Side-chain substitutions in a nanobody designed against a MarR family regulator

The site on this MarR family transcriptional regulator from Burkholderiaceae posed a mixed chemical problem. Acidic and basic side chains lay among prolines and aliphatic residues, on helices and loops, so a binder had to cover nonpolar surface while accommodating nearby charges. All structures were modelled, and every effect on binding was inferred from computed assessments of the interface, not measured.

Target sequence: MDDFFSARTGHRVSETQQDSFHTMPVSELSAKQQMVMDCFDSPETLLAREDISARTNLKLSSVCGRARELLDAERLAKRGTRKCTATGKSQELLGLPVA

Starting nanobody (VHH) sequence: QVQLVESGGGVVQTGDSLMLSCTVSGHTSSVKSVGWFRQTPRKQREFVAAINWSTGKPIYGNSVKGRFTVSRDNAKNMVYLRMNSLKPEDTAVYFCAVDLKRWYLTGDPERYDYWGQGTQVTVSS

Structure prediction before any mutation:
């Protein structure tokens, strides 16, 4: 309940949990992280964050947050770019990590 | 049907290294990933490591990261778990398991379709 005062001013609980942030518990993907990961149905699947948002019905901001977590944990990797035909701008593509 | 057989377990001392093998047979073309799990005498099942069968990219449980390495040899249909710097708390029955459905790795044992019978690793003080 006192989360924002405790988490920032002196309580170490969030720091201990955040220390495992870079090495997420591999058995405990959050529900939204699993929705994102389910989009990658082959080793060759490459998707922009916008594609993931469209497939999952998650807001783009939510997809971006989950993607950052999954990239930091090396559960996803950046694997190229694709030009968006609607805007002409390059979109970063995500995929499963390769060795 | 996929069959799994673990081997390489034994009794070692603290600080030793040991390599476990998992032989995967049957319909191996269906395998997407292989996971290693362990169960202690207190019956806690714990995720150890997993490897993507196609890309060779692994993930590790927090308690073994930096000490254990998983690898695979698709030509031999084998997966290996190299365990370095072993501690008494690594004592467990080690199981390999296969995921036939999803390409992304998971530590959730309910996602794994077939399991081996396990091999005992005992680490003495």
């Amino acid at each position: 309940m006192d989360d924002f005062f405790s988490a920032r001013t002196g309580h170490r609980v969030s720091e201990t949990q955040q220390d495992s942030f870079h090495t997420m518990p591999v058995s405990e993907l959050s529900a939204k992280q699993q929705m994102v990961m389910d989009c990658f149905d082959s080793p060759e699947t490459l998707l922009a964050r916008e594609d993931i948002s469209a497939r999952t019905n998650l807001k783009l901001s939510s997809v971006c947050g989950r993607a950052r977590e999954l990239l930091d944990a090396e559960r996803l990797a950046k694997r190229g770019t694709r030009k968006c035909t609607a805007t002409g701008k390059s979109q970063e593509l995500l995929g499963l990590p390769v060795a | 049907q996929v069959q799994l057989v673990e081997s390489g377990g034994g009794v070692v001392q603290t600080g030793d290294s040991l390599m476990l093998s998992c032989t995967v047979s049957g319909h191996t073309s269906s395998v997407k990933s292989v996971g290693w799990f362990r169960q202690t005498p207190r019956k806690q099942r714990e995720f150890v490591a997993a490897i993507n069968w196609s890309t060779g990219k692994p993930i590790y449980g927090n308690s073994v990261k930096g000490r254990f390495t998983v690898s695979r040899d698709n030509a031999k249909n084998m997966v290996y778990l190299r365990m370095n710097s072993l501690k008494p708390e690594d004592t467990a029955v080690y199981f390999c398991a296969v995921d036939l459905k999803r390409w992304y790795l998971t530590g959730d044992p309910e996602r794994y379709d077939y399991w081996g019978q396990g091999t005992q690793v005992t680490v003495s003080s």

Numbering was sequential along each chain, not by an antibody scheme. In the starting model, the binder's CDR2 lay along the target's C-terminal Pro97, Val98 and Ala99, while framework Phe47 and CDR2 Ile59 met target Val26. In CDR3, Arg102 and Tyr104 engaged target Asp38, and Trp103 covered target Ser42 and Pro43. All substitutions were in the binder, and each variant was compared with the template, meaning the best design up to that point.

1. Gly107His/Arg111Phe ranked lower than the starting design, which remained the template. In CDR3, Gly107 had grazed target Val26 and Ser27, while Arg111 had no persistent partner. The variant could not be placed reliably on the target. A histidine ring may have crowded the space beside the glycine, but the substitutions were not tested separately.

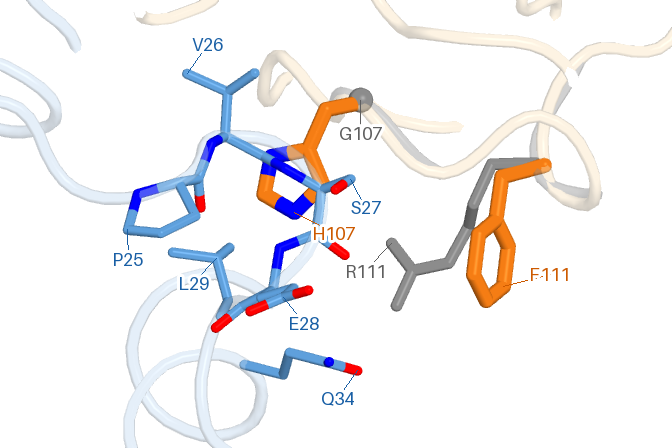
Gly107His/Arg111Phe is laid onto the earlier design's pose near target Val26, Ser27 and Glu28, with old side chains in gray, new ones in orange and target residues in blue. Throughout, dashed lines are the polar contacts of just the one model drawn; the text goes by what most predictions agree on, which may be fewer bonds.

2. Ser54Gln left predicted binding about the same and was not adopted. This CDR2 serine had only brushed target Pro43. The longer glutamine rested against the proline and hydrogen-bonded to target Glu44, but these added contacts brought no net benefit.

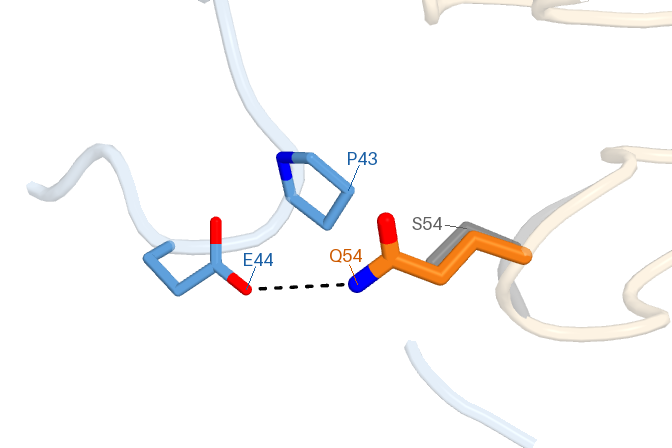
Ser54Gln is shown beside target Pro43 and Glu44, with the old binder laid onto the new pose.

3. Thr55Tyr/Tyr104Leu/Arg111His was a poorer predicted binder and was discarded. Thr55 had contacted target Val98 and hydrogen-bonded to the backbone of Pro97 and Ala99. Tyr104 had lain against target Leu29, Met37 and Asp38, with a hydrogen bond to Asp38 that a leucine side chain cannot make. Arg111 had been free of lasting contacts. The variant's binding mode was uncertain, and disturbing either Thr55 or Tyr104 could have been responsible.

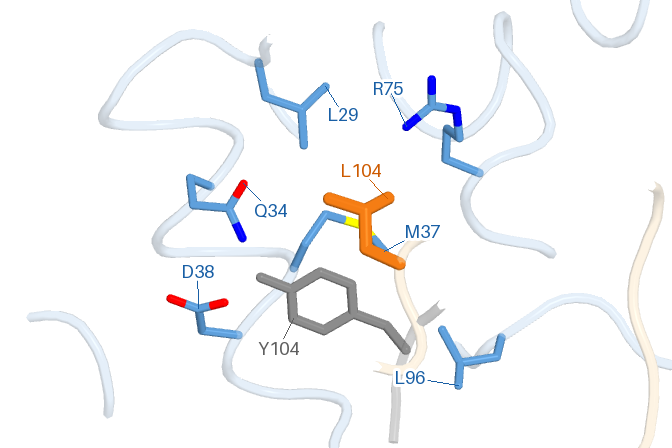
Tyr104Leu is shown among target Leu29, Met37 and Asp38.

4. Ser54Asp/Gly56Ala/Lys57Arg was predicted to destabilize the complex, so the template stood. In CDR2, Ser54 and Gly56 had lightly touched target Pro43 and Ala99, respectively, and Lys57 had leaned on Pro97. No dependable pose emerged to distinguish the effects of a new negative charge, a lost glycine and a bulkier cation.

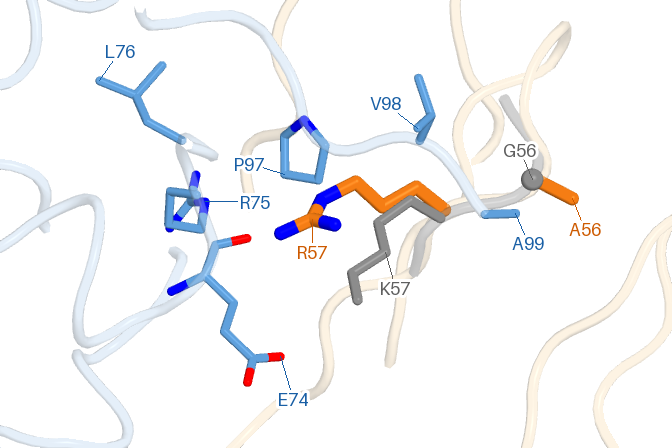
Lys57Arg and Gly56Ala are laid onto the earlier design's pose near target Pro97, Val98 and Ala99.

5. Lys57Gly was predicted to boost binding greatly and became the template. Where lysine had rested on target Pro97, glycine only skimmed Pro97, Val98 and Ala99. The binder repositioned, bringing Thr55 against target Pro43 and giving up a backbone hydrogen bond between Leu105 and target Arg75. Removing a charged chain from this nonpolar stretch may have let CDR2 settle more favorably.

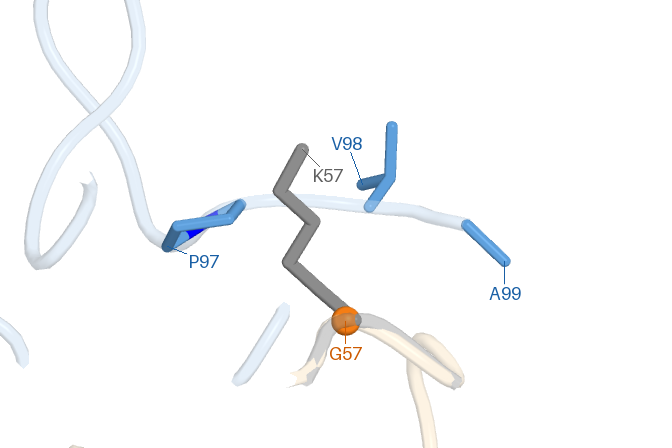
Lys57Gly is shown beside target Pro97, Val98 and Ala99, with the old binder laid onto the new pose.

6. Gly57Phe/Asp108Asn ranked level with the template and was not kept. Phenylalanine lay against target Glu74, Pro97 and Val98, while CDR3 position 108 remained marginal, near target Glu28. In the altered pose, Leu105 regained its backbone bond to target Arg75, but Thr55 left Pro43. A large neutral ring could thus be tolerated at position 57, at least alongside Asn108.

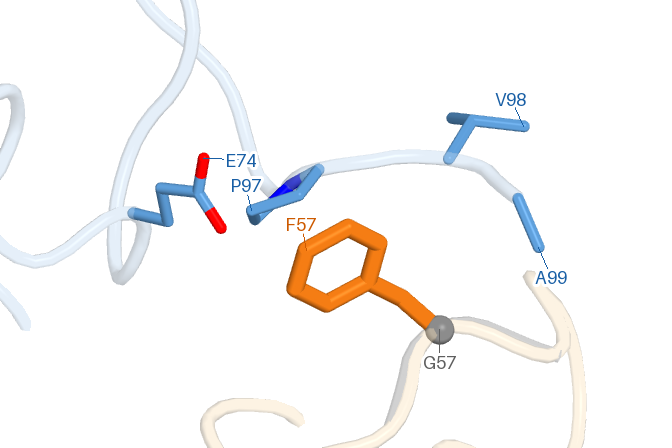
Gly57Phe is shown with target Glu74, Pro97, Val98 and Ala99, with the old binder laid onto the new pose.

7. Leu105Phe ranked far lower and was rejected. The CDR3 leucine had made only slight contact with target Arg75. Phe105 formed a backbone hydrogen bond to that residue, and the reoriented binder brought Trp103 against target Asp41 and Leu96. These gains did not explain the decline; the ring may have suited the loop's conformation poorly.

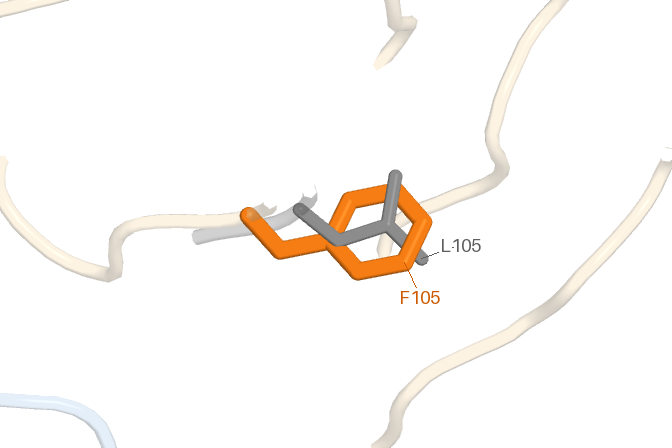
Leu105Phe is shown with no target residue near enough to be drawn.

8. Gly56Tyr was predicted to diminish binding severely, and glycine was retained. Gly56, next to the hydrogen-bonding Thr55, had just reached target Ala99. With tyrosine, the complex could not be modelled with confidence. The CDR2 turn may have needed either the small size of glycine or its unusual backbone freedom.

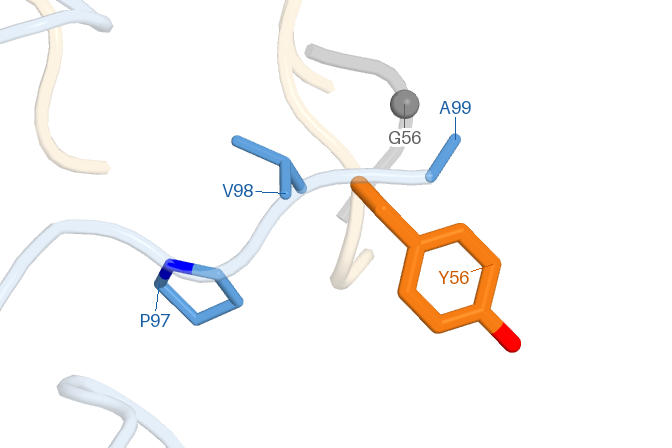
Gly56Tyr is shown near target Pro97, Val98 and Ala99.

9. Thr106Arg/Asp108Thr/Glu110Ile was a much poorer predicted binder and was dropped. These CDR3 residues had been peripheral, with Thr106 grazing target Glu28, Asp108 grazing Met24 and Glu28, and Glu110 lacking a consistent partner. The variant had no well-defined placement, and the faint original contacts explained little.

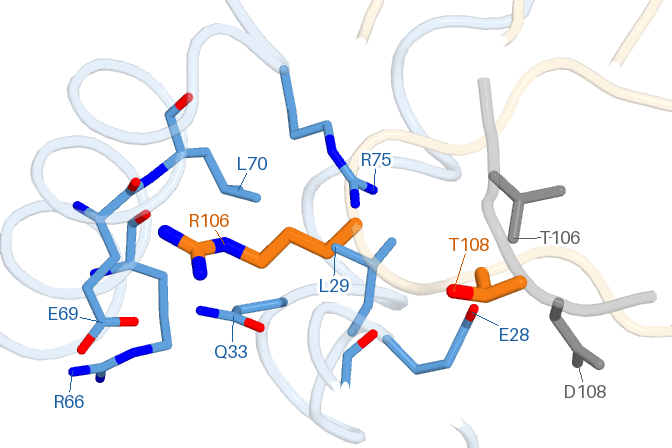
Thr106Arg and Asp108Thr are laid onto the earlier design's pose near target Val26, Glu28 and Arg75.

10. Glu110Tyr neither stabilized nor destabilized the predicted complex appreciably, leaving the template unchanged. Unlike the glutamate, tyrosine reached target Phe21, though only just. The binder also moved, and Tyr104 gained a hydrogen bond to target Gln34. Position 110 appeared too remote for an aromatic ring to bury much surface.

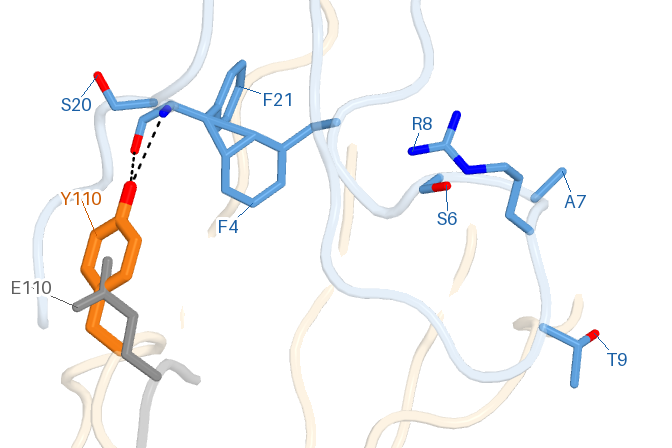
Glu110Tyr is shown near target Phe4, Ser20 and Phe21.

11. Ile59His/Asp108Ser was predicted to stabilize the complex and replaced the template. Histidine preserved the isoleucine's contact with target Arg75 and added a hydrogen bond to target Glu28. Ser108 stayed at the edge of Glu28, and a change in pose restored the backbone bond from Leu105 to Arg75. A polar ring between opposite charges and the removal of an acid near Glu28 were both plausible benefits, but neither was isolated.

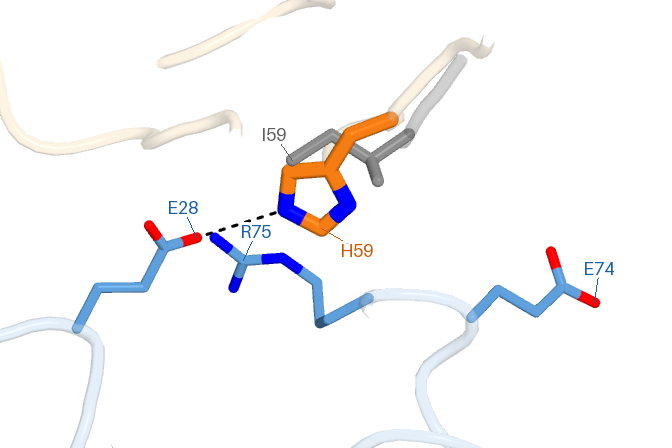
Ile59His is shown with target Glu28, Glu74 and Arg75.

12. Gly56Ile was predicted to destabilize the complex strongly and was set aside. Isoleucine pressed against target Pro43 and Leu96, and the displaced binder gained contacts through Gly57, His59 and Tyr104. However, Thr55 lost its contacts with target Pro43 and Val98 and its hydrogen bond to the Pro97 backbone. A side chain at position 56 apparently dislodged its more valuable neighbor.

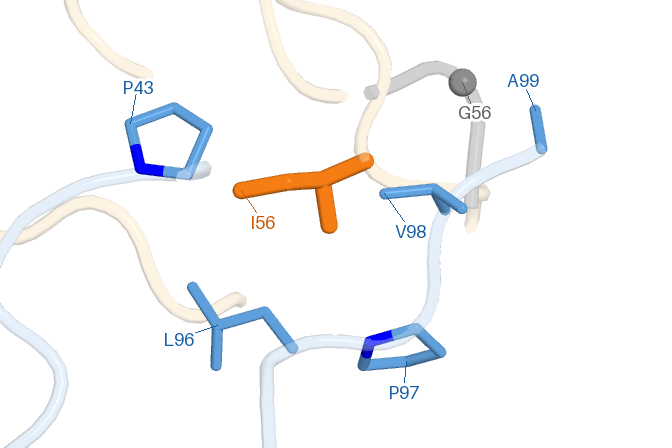
Gly56Ile is shown among target Pro43, Leu96 and Pro97 to Ala99.

13. With Gly57Asp, the design ranked far lower, so Gly57 stayed. Aspartate sat against target Pro97, and in the resulting pose Thr55 lost target Pro43. A salt bridge that the template had made between framework Lys65 and target Glu74 also disappeared. Since lysine had fared poorly here while phenylalanine was tolerated, charge seemed a likelier liability than bulk alone.

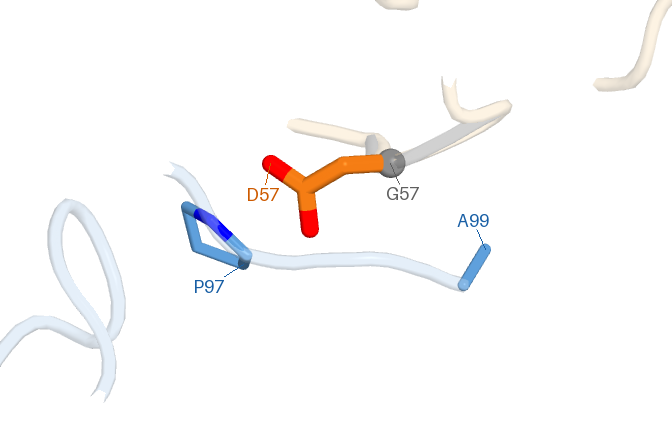
Gly57Asp is shown beside target Pro97 and Ala99, with the old binder laid onto the new pose.

14. Leu105Met was predicted to diminish binding and was not retained. Both residues hydrogen-bonded to target Arg75 through the backbone, so the contacts offered no explanation. Together with the phenylalanine result, this suggested that a compact, branched aliphatic side chain supported the loop better.

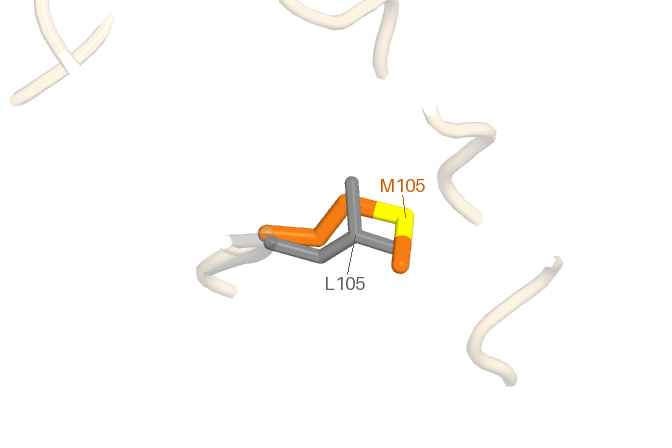
Leu105Met is shown with the old binder laid onto the new pose and no target residue close enough to draw.

15. Thr55Ser yielded a far poorer predicted binder, and threonine was kept. Serine maintained the hydrogen bonds to the backbone of target Pro97 and Ala99 and the contact with Val98, but the binder shifted and the contact with Pro43 was lost. The threonine methyl group, the only chemical difference, probably supplied important nonpolar packing.

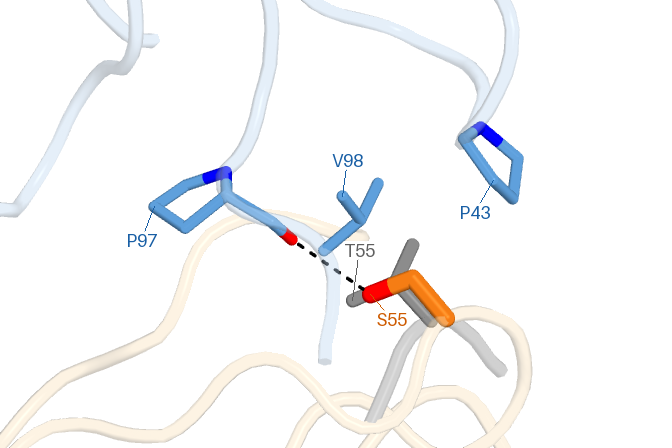
Thr55Ser is shown among target Pro43, Pro97 and Val98.

16. Pro109Glu made little difference to predicted binding and was not taken up. The CDR3 proline had brushed target Phe5, whereas glutamate found no regular partner. A hydrogen bond from Thr106 to target Glu28 was also lost, suggesting that neither interaction contributed much.

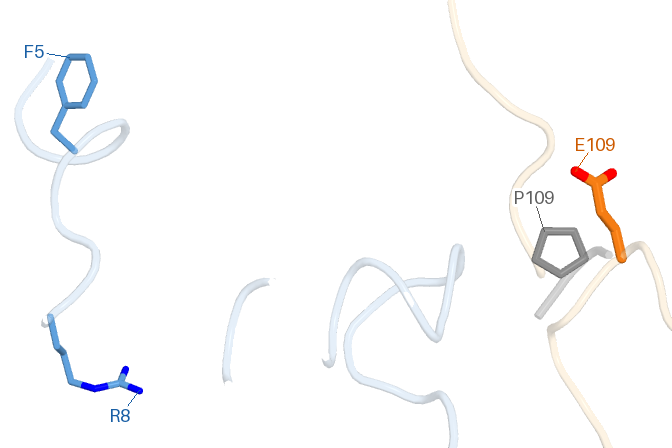
Pro109Glu is shown near target Phe5 and Arg8.

17. Ser54Val/Leu105Ile/Thr106Arg ranked about the same as the template, which was retained. Valine rested on target Pro43 as serine had, and isoleucine kept the backbone bond to target Arg75. Arg106 made no lasting contact, and the hydrogen bonds from positions 106 and 107 to target Glu28 were lost. The new pose brought Trp103 against target Asp41 but placed Glu110 near the like-charged Glu28, so gains and losses may have cancelled.

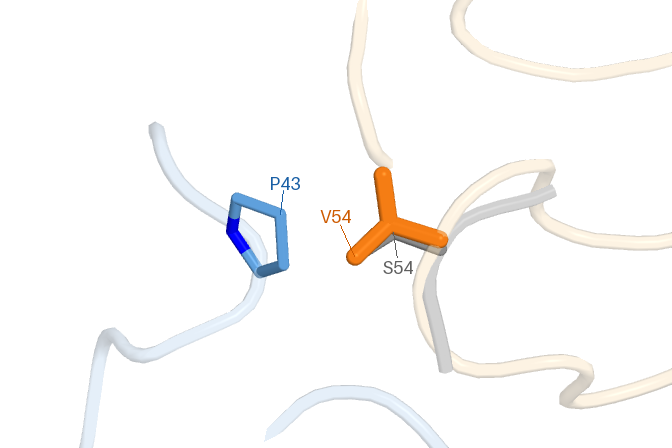
Ser54Val is shown beside target Pro43.

18. Gly57Ile/His59Ile was predicted to diminish binding sharply and was discarded. Ile57 lay along target Pro97, Val98 and Ala99, while Ile59 kept contact with Arg75 but could not hydrogen-bond to Glu28. As the binder moved, Phe47 met target Ser27, Ser54 and Thr55 both left Pro43, and Thr55 lost its bond to the Pro97 backbone. Disruption of CDR2 was the likely cost, although either substitution could have caused it.

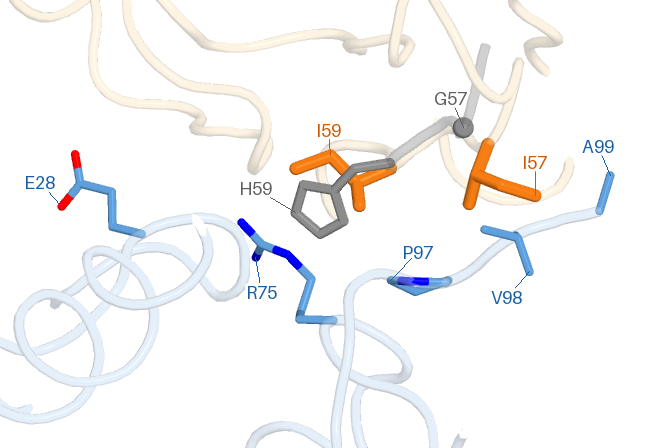
Gly57Ile and His59Ile are shown with target Glu28, Arg75 and Pro97 to Ala99.

19. Leu105Ile/Thr106Arg/Arg111Leu ranked higher and became the template. Ile105 preserved the backbone bond to target Arg75, while Arg106 and position 111 had no persistent partners. The pose adjusted, and positions 106 and 107 lost their hydrogen bonds to target Glu28, so the contacts did not account for the gain. Comparison with variant 17 suggested that adding Leu111, keeping Ser54, or both made the difference.

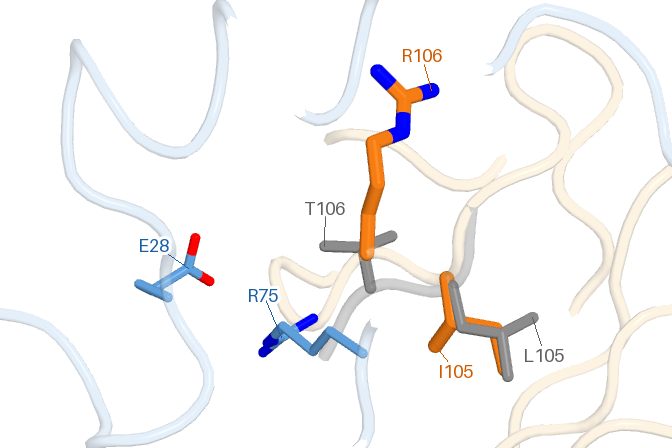
Leu105Ile and Thr106Arg are shown near target Glu28 and Arg75.

Variant 19 was the best design overall. It carried Lys57Gly/Ile59His/Leu105Ile/Thr106Arg/Asp108Ser/Arg111Leu and was a far better predicted binder than the starting design, with a confidently modelled interface.

Final sequence: QVQLVESGGGVVQTGDSLMLSCTVSGHTSSVKSVGWFRQTPRKQREFVAAINWSTGGPHYGNSVKGRFTVSRDNAKNMVYLRMNSLKPEDTAVYFCAVDLKRWYIRGSPELYDYWGQGTQVTVSS

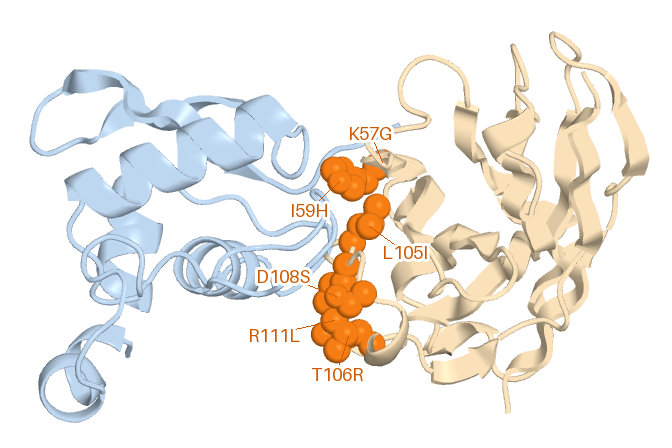
The whole final complex is shown with the target in pale blue, the binder in pale orange and side chains that differ from the start as orange spheres.

Against this target, the predictions favored a closely fitted CDR2. Thr55 combined hydrogen bonds to the backbone of target Pro97 and Ala99 with nonpolar packing against Pro43 and Val98, and serine was no substitute. Glycine was preferred at position 56 and was sufficient at 57, while position 54 accepted serine or glutamine beside target Pro43. Binder His59, introduced together with Ser108, offered a polar ring that in the final model both lay against and hydrogen-bonded to target Arg75. Framework Lys65 supplied a positive charge for target Glu74.

In CDR3, the favored designs kept cationic Arg102 and the Tyr104 hydroxyl at target Asp38, with aromatic surface from Tyr104 over Met37 and from Trp103 over Ser42 and Pro43, although none of these binder residues was varied alone. Position 105, whose backbone bonded to target Arg75, was best served by leucine or isoleucine. The predictions argued against bulky residues at binder position 56, charge at 57, and phenylalanine or methionine at 105. They gave no reward for extra peripheral contacts and disfavored new packing that displaced Thr55 from the target's C-terminal backbone.